# Pairing a minibinder with a strand of a HyaD/HybD endopeptidase

A tyrosine marks this site, set in a target strand with a valine on one side and two phenylalanines on the other, and with a helix and several loops nearby. The target is a HyaD/HybD family hydrogenase maturation endopeptidase from Campylobacterales, and the binder is a 64-residue minibinder.

Target sequence: MNILILGIGNILFQDEGMGAHFVHYLDEKYEFNSEKNSVSIVDGGTLAQRLIPLIVKFDKLIVVDCIDALNSKPGDVYFFDFDNMPNSIDWQGSAHEVEMLQTLNMIQMNGDLPQTQVLGIIPKRVADDTTFELSEEIINATPTMEHTIINYLKQLNIDVKVINNDITITQIAQVSYKREIKNDPKI

Starting binder: PDRRVYRKNGITITVERIEDQGNIMFELEVENEKGFILFILLANRDPSDEDVDPYLDEFAGWGQ

This is the structural model for those sequences.
């Protein structure tokens, strides 16, 4: 089984970048090994339609993105099958979230969508402030997101090894501007 | 015990305090009558009854 962990987000807008930051955090902290499975980690940025040729090559997709939900609070973490997305979930808080949802729906309508899990995080929405800094609520939710996805991968019989226990989500976010400058899509 | 169970309309919701690598979190897990896990919420805060009640109604009949 070939598994894609896909981070979606715009790192220029605080918490909206968390999907991208989190997948880089996973890639720095962990090594994933399995005899029968493979794990690929990709920062997808904000251009979801360009990801169609990538997504369709995998047997399983895990999308990491910001969402909204009824009665949610910033830092809440949601994990669900895309085919069973509840009405209380709103994945339309920003342009990249709308584009990602539309892209998944297009692939699904063609019959090419792999089984898809959504790891959603509720951001602290702030007005037009371009910064790489994450809110305290999102920083503090990192262990919750990590627990969720690591347990899921272990249930798939993937060996998870910590190779860097000193990396933090804050450090990842602080240096993220370097990825933008260096033609970031080369993963 | 740090575990609460809610049942309504064939839905079971379990809220459990868990610790992972020194981090305290609360897992809200929605399960249908057949034992399928429909939905998971994890939070750094203990969900109240008001956080749980809407999910008891929304997921009725899901996972058939």
């Amino acid at each position: 089984m070939n598994i894609l962990i896909l981070g979606i987000g715009n790192i220029l807008f605080q918490d909206e970048g968390m999907g991208a930051h989190f997948v880089h955090y996973l890639d720095e902290k962990y090594e994933f090994n399995s005899e029968k499975n493979s794990v690929s980690i990709v920062d997808g940025g904000t251009l979801a339609q360009r990801l169609i040729p990538l997504i369709v090559k995998f047997d399983k997709l895990i999308v990491v993105d910001c969402i909204d939900a009824l009665n949610s609070k910033p830092g809440d973490v949601y994990f669900f099958d895309f085919d069973n997305m509840p009405n209380s979930i709103d994945w339309q808080g920003s342009a990249h979230e709308v584009e990602m949802l539309q892209t998944l729906n297009m692939i699904q309508m063609n019959g090419d969508l792999p089984q898809t899990q959504v790891l959603g995080i509720i951001p602290k929405r702030v007005a037009d402030d371009t910064t790489f800094e994450l809110s305290e609520e999102i920083i503090n939710a990192t262990p919750t997101m990590e627990h969720t996805i690591i347990n899921y991968l272990k249930q798939l019989n993937i060996d998870v090894k910590v190779i860097n226990n000193d990396i933090t989500i804050t450090q990842i976010a602080q240096v993220s501007y370097k990825r933008e400058i260096k033609n970031d899509p080369k993963i | 015990p740090d575990r609460r169970v809610y049942r309504k309309n064939g839905i079971t919701i379990t809220v459990e305090r868990i610790e992972d690598q020194g981090n305290i979190m609360f897992e809200l897990e929605v399960e249908n009558e057949k034992g399928f896990i429909l939905f998971i919420l994890l939070a750094n805060r203990d969900p109240s009854d008001e956080d749980v009640d809407p999910y008891l109604d929304e997921f009725a009949g899901w996972g058939q």

Nothing here is measured in a lab: the structures are predicted, and each effect is judged from the computed interface.

At the start, the binder's fourth strand pairs with the target strand, with backbone hydrogen bonds from binder I40 to target F79 and from binder L42 to target V77. Binder F39 and L41 lie against that tyrosine, target Y78. Binder D20, N23 and M25 meet the target helix around P143 to H147, while binder E58, F59 and W62 reach the target loop spanning N84 to S88.

Every edit is in the binder. Each candidate is built on, and compared with, the best design so far, which I call the template.

## The binder helix and the paired strand

The predicted grip of the P54A variant on the target tightens greatly. Position 54, in the binder's first helix, only grazes target N71 as either proline or alanine, so its own contacts do not explain the gain. Elsewhere, binder Q21 gains hydrogen bonds to target K29 and Y30, and binder M25 reaches target P143, while binder E58 and F59 lose some contacts with the target loop. Alanine suits a helix better than proline and may let the binder settle differently. A54 is carried forward.

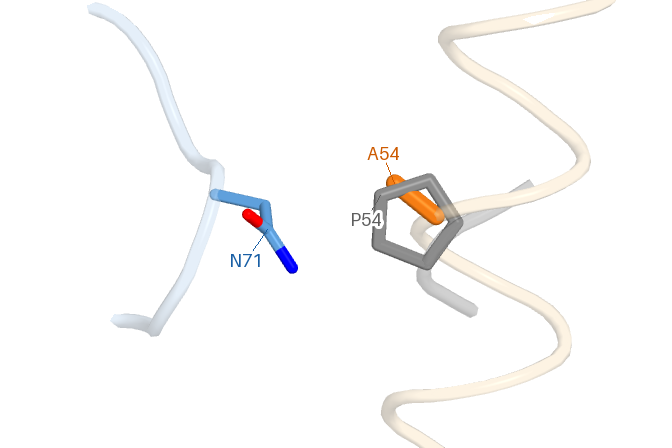
P54A beside target N71, with the old binder laid onto the new pose, the old side chain gray, the new one orange and target residues blue. Throughout, dashed lines are the polar contacts of just the one model drawn; some don't hold up in repeat predictions, and the text doesn't count them.

It seems that L41F/N44M, when placed in the template, is very unfavorable to predicted binding. Binder L41 rests against target Y78, and binder N44, in the loop after the strand, skims target N140, A141 and T144. With both enlarged, the binder cannot be placed reliably, so there are no new contacts to read. Crowding is plausible, but neither edit can be singled out. The template stays.

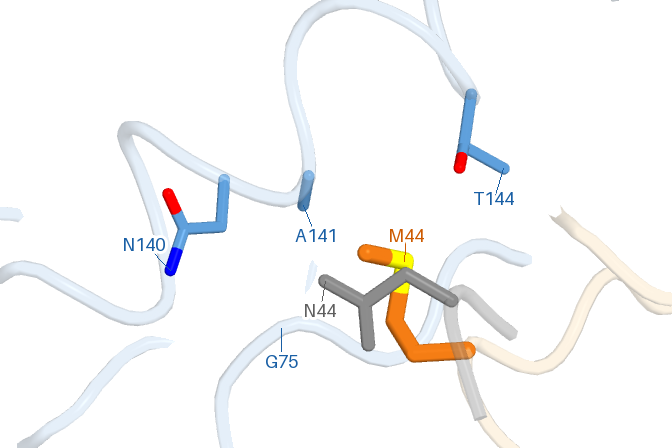
N44M with target G75, N140, A141 and T144.

A change is made to the binder, I40M, and the computed outcome for binding is essentially no change. Both residues make the backbone hydrogen bond to target F79, which needs no particular side chain, and the flexible methionine adds no contact. The edit is not kept.

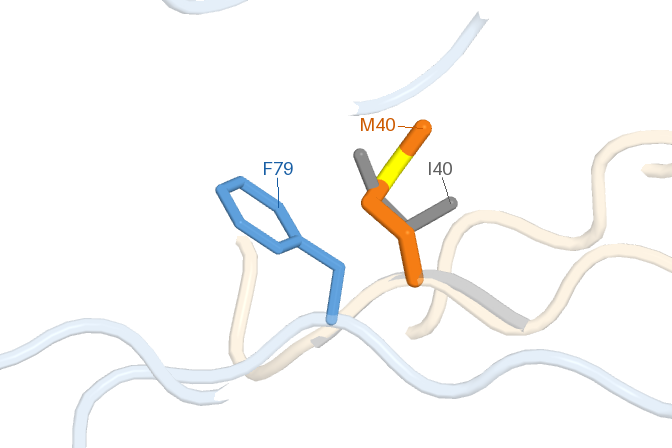
I40M beside target F79.

The binder is changed by N44L, and what follows for modelled binding is no net effect. Leucine lies against target G75, E137 and N140, where asparagine made only glancing contact with the area. Contacts also change farther away: binder Y55 and W62 gain hydrogen bonds to the target backbone, and binder Q21 loses its bonds to target K29 and Y30. These may cancel. The template keeps N44.

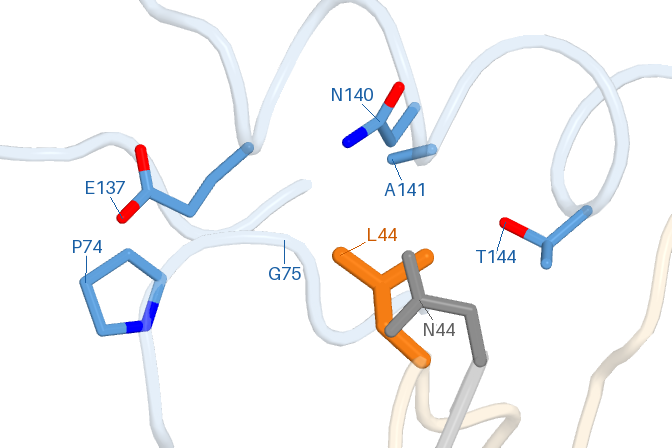
N44L among target P74, G75, E137, N140, A141 and T144.

Grafting I40L onto the template improves its predicted grip on the target. The backbone bond to target F79 remains, and the side chain now nestles against that residue too. Isoleucine and methionine are also hydrophobic but make no such contact, so the benefit probably comes from leucine's shape. L40 joins the template.

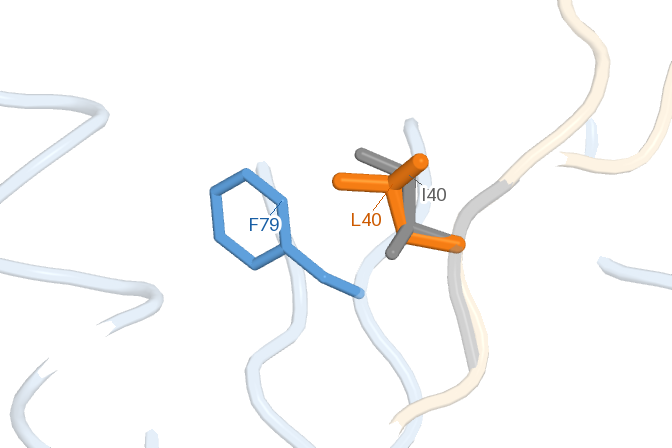
I40L beside target F79.

## The flanking loops and helices

The expected grip of the Q21N variant neither tightens nor loosens. Glutamine in this binder loop hydrogen-bonds to target K29 and Y30, while asparagine, one methylene shorter, finds no lasting partner. Those bonds apparently contribute little, as is common when water can take over a polar contact. Q21 stays.

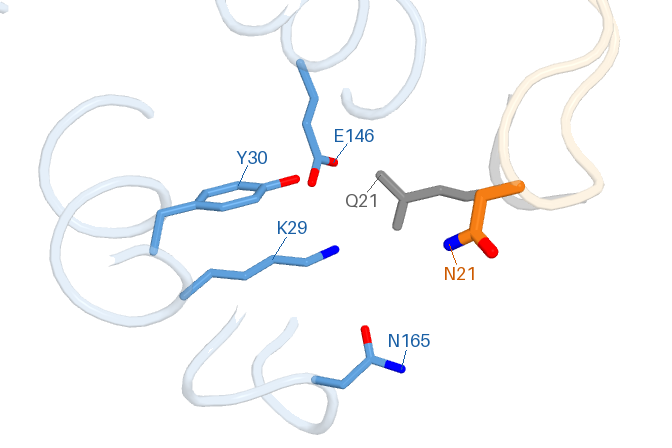
Q21N with target K29, Y30, E146 and N165.

Placed in the template, F59H/W62I seems inconsequential for predicted binding. Binder helix position 59 only brushes target P86 and S88 with either side chain. Binder W62, in the following loop, spreads over target N84 to N87 and bonds to the backbone of target M85, whereas isoleucine scarcely reaches target N87. Binder L41 picks up target D76, but the contacts do not readily explain why so visible a loss costs nothing. Neither edit is kept.

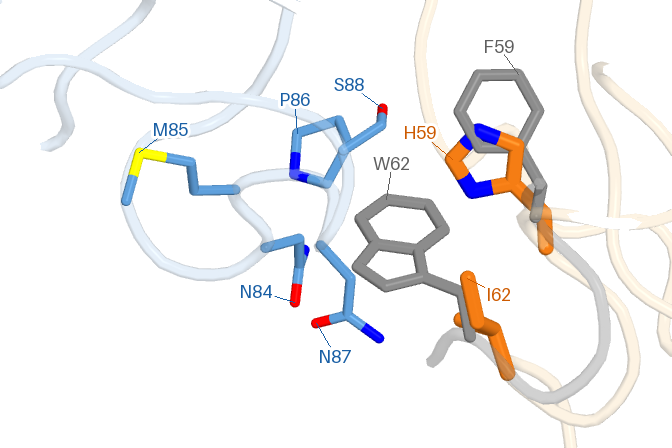
F59H and W62I along the target loop from N84 to S88.

The next candidate carries F36H, and the modelled outcome for binding is no change. Neither ring holds a steady contact with the target from this early position in the fourth strand, so there is little to lose or gain. The template is unchanged.

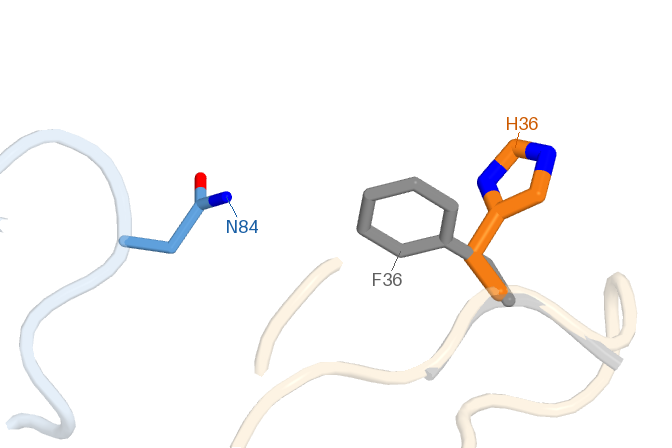
F36H with target N84.

The binder is changed by E58K, and what follows for predicted binding is impairment. From the binder helix, glutamate touches target L70 and S88 and hydrogen-bonds to target N71 and S88. Lysine retains only the L70 contact, and gains at binder L41 and W62 do not compensate. The likely reason is that glutamate accepts hydrogen bonds from these neutral partners, which a lysine side chain cannot do. E58 stays.

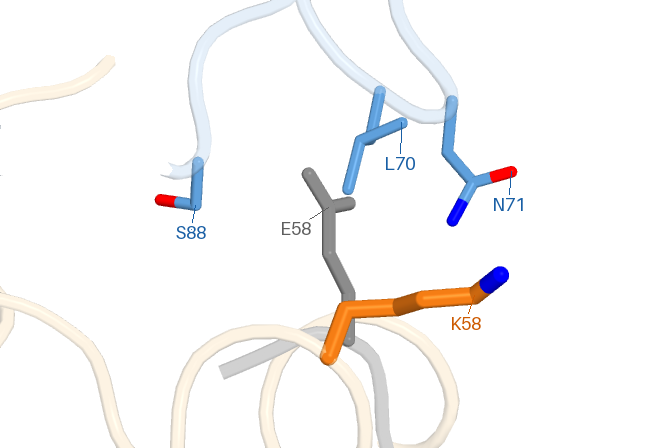
E58K with target L70, N71 and S88.

Grafting N23D onto the template leaves its computed grip about the same. Asparagine and aspartate are nearly the same shape, and both sit against target P143 from the binder's third strand. Binder Q21 loses its hydrogen bonds, again at no evident cost. N23 is retained.

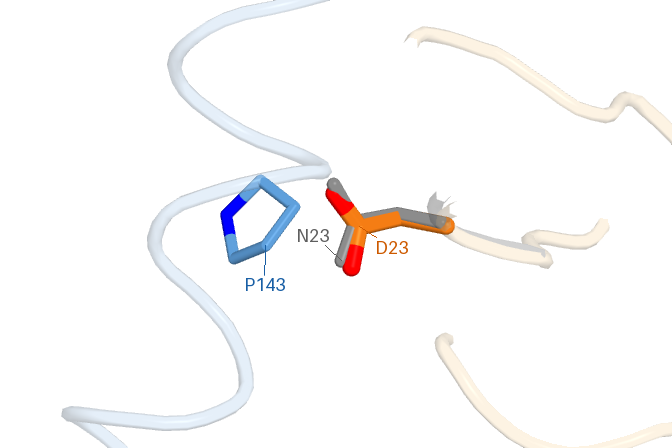
N23D beside target P143.

The modelled grip of the R45Q variant is neither tighter nor looser. Arginine in this binder loop forms a salt bridge with target D76 but also lies against the positively charged target K73. Glutamine engages neither, so an attraction and a repulsion may be disappearing together. R45 stays.

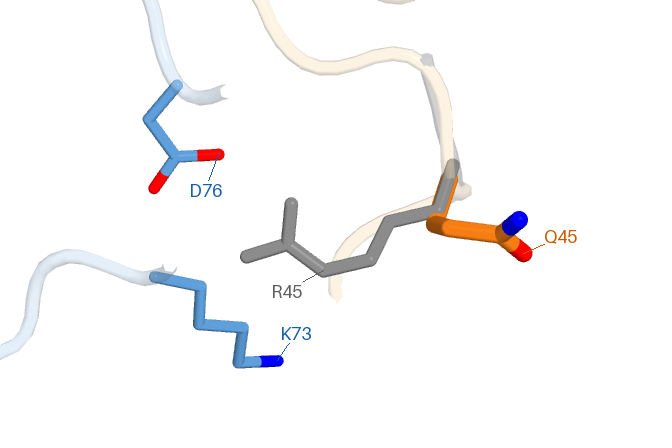
R45Q with target K73 and D76.

## The fourth strand and its adjoining loop

It seems that F36E/F39L, when placed in the template, is favorable to predicted binding. Binder position 36 has no stable target contact before or after. At binder position 39, leucine keeps target F80 and P86 but gives up target Y78. Meanwhile binder F59 gains contact with target P86, and binder W62 bonds to the backbone of target N84. A smaller side chain may let this loop fit more closely, or glutamate may suit position 36 better, but no candidate separates the two edits. Both are carried forward.

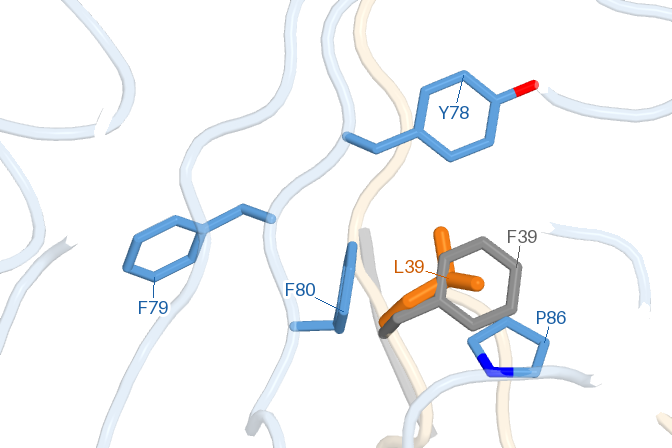
F39L with target Y78, F79, F80 and P86.

A change is made to the binder, L41D/N44T, and the predicted outcome for binding is a steep decline. In the template, binder L41 leans on target Y78 and binder N44 bonds to the backbone of target N140. The candidate has no dependable docked arrangement. Burying a charge against an aromatic ring would be costly, and aspartate is a poor strand former. Both candidates that alter L41 fare badly while N44L alone is tolerated, which points toward position 41 without proving it. The template stays.

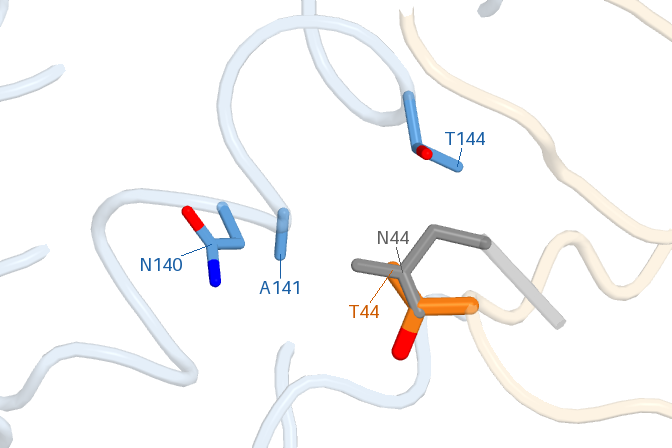
N44T with target N140, A141 and T144.

The binder is changed by R45Y, with no net effect on expected binding. Tyrosine lies against target K73 and D76, replacing the salt bridge with a hydrogen bond to D76 and removing the like-charge pairing. Arginine, glutamine and tyrosine all fare alike, so this position appears permissive. R45 is retained.

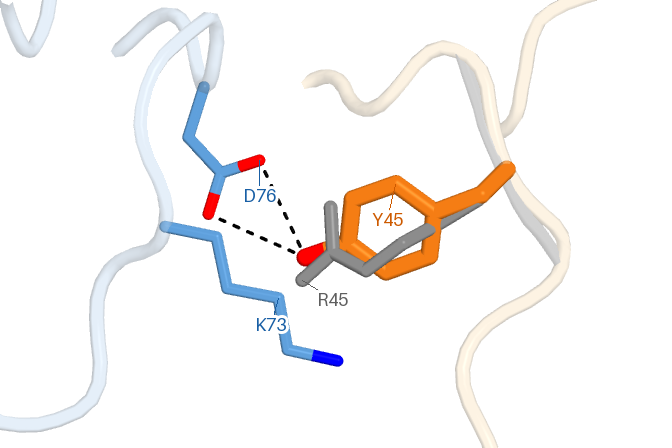
R45Y with target K73 and D76.

Grafting L42H onto the template loosens its predicted grip. Histidine keeps leucine's backbone bond to target V77 and its contacts with target T144 and T148, and even adds a hydrogen bond to T148. The contacts alone therefore do not explain the loss. Stripping water from a polar ring between strand and helix may cost more than the new bond repays. L42 stays.

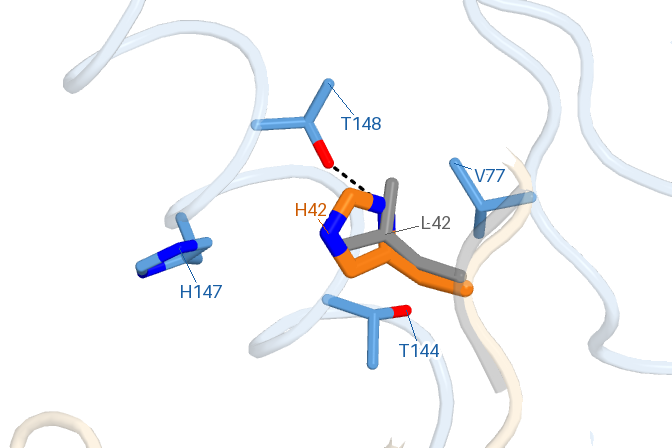
L42H with target V77, T144, H147 and T148.

The computed grip of the A43P variant tightens. At the end of the fourth strand, alanine hardly meets target D76 and T144, whereas proline tucks against target G75, A141 and T144. The pose also shifts, and the strand pairing slides by one residue: binder L39 now bonds to target F79, and binder L41 to target V77. Binder L38 takes up target Y78 and F80, binder E36 reaches target N84, and binder Q21 loses its hydrogen bonds. Proline lacks a backbone NH and restricts the chain, which may favor this new register, so the gain need not come from its own contacts alone. P43 is kept.

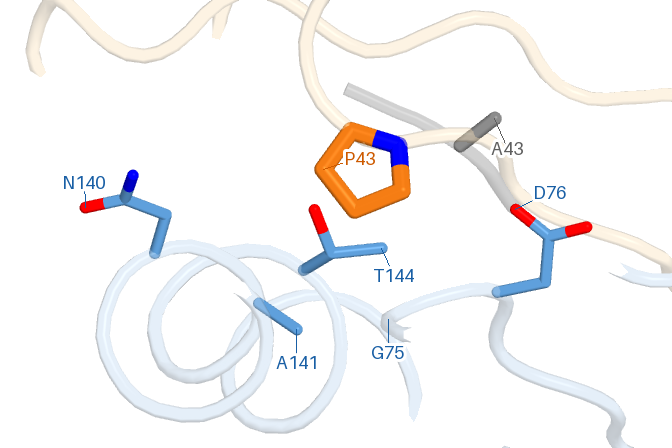
A43P with target G75, D76, N140, A141 and T144.

## The interface as a whole

The best design is F36E/F39L/I40L/A43P/P54A. It has a confidently modelled interface and is predicted to bind far better than the start.

Final binder: PDRRVYRKNGITITVERIEDQGNIMFELEVENEKGEILLLLLPNRDPSDEDVDAYLDEFAGWGQ

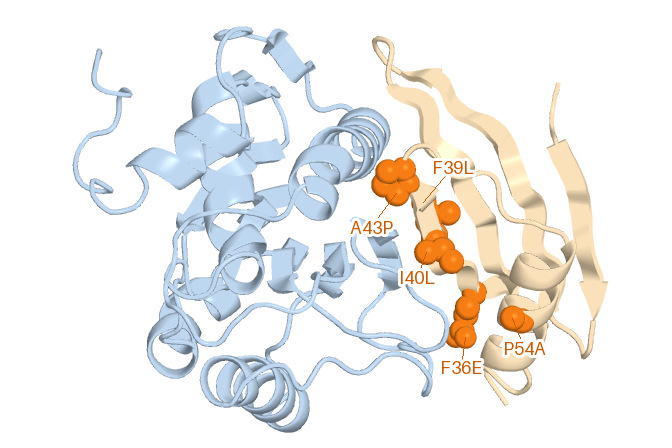
The whole final complex, with the target pale blue, the binder pale orange and side chains that differ from the start as orange spheres.

The predictions favor a binder strand that pairs with target V77 and F79 and presents aliphatic side chains on both faces. In the final pose, binder L38 and L40 cover target Y78, with L38 also reaching target F80 and P86. On the other face, binder L39 meets target F79 and binder L41 meets target V77, T144 and T148. Binder L42 lies by target D76, and a proline at binder position 43 closes the strand.

In the binder helix, they favor alanine over proline at 54 and a hydrogen-bond acceptor at 58 for target N71 and S88. Binder positions 21, 23, 45, 59 and 62 tolerate the replacements tried, as does 44 with leucine, although all these comparisons precede the register shift.

With the same caveat, the predictions argue against lysine at binder position 58, a polar ring at the strand position facing target T144 and T148, and, less certainly, a bulky aromatic or a charge in place of the leucine facing target Y78 from the middle of the strand.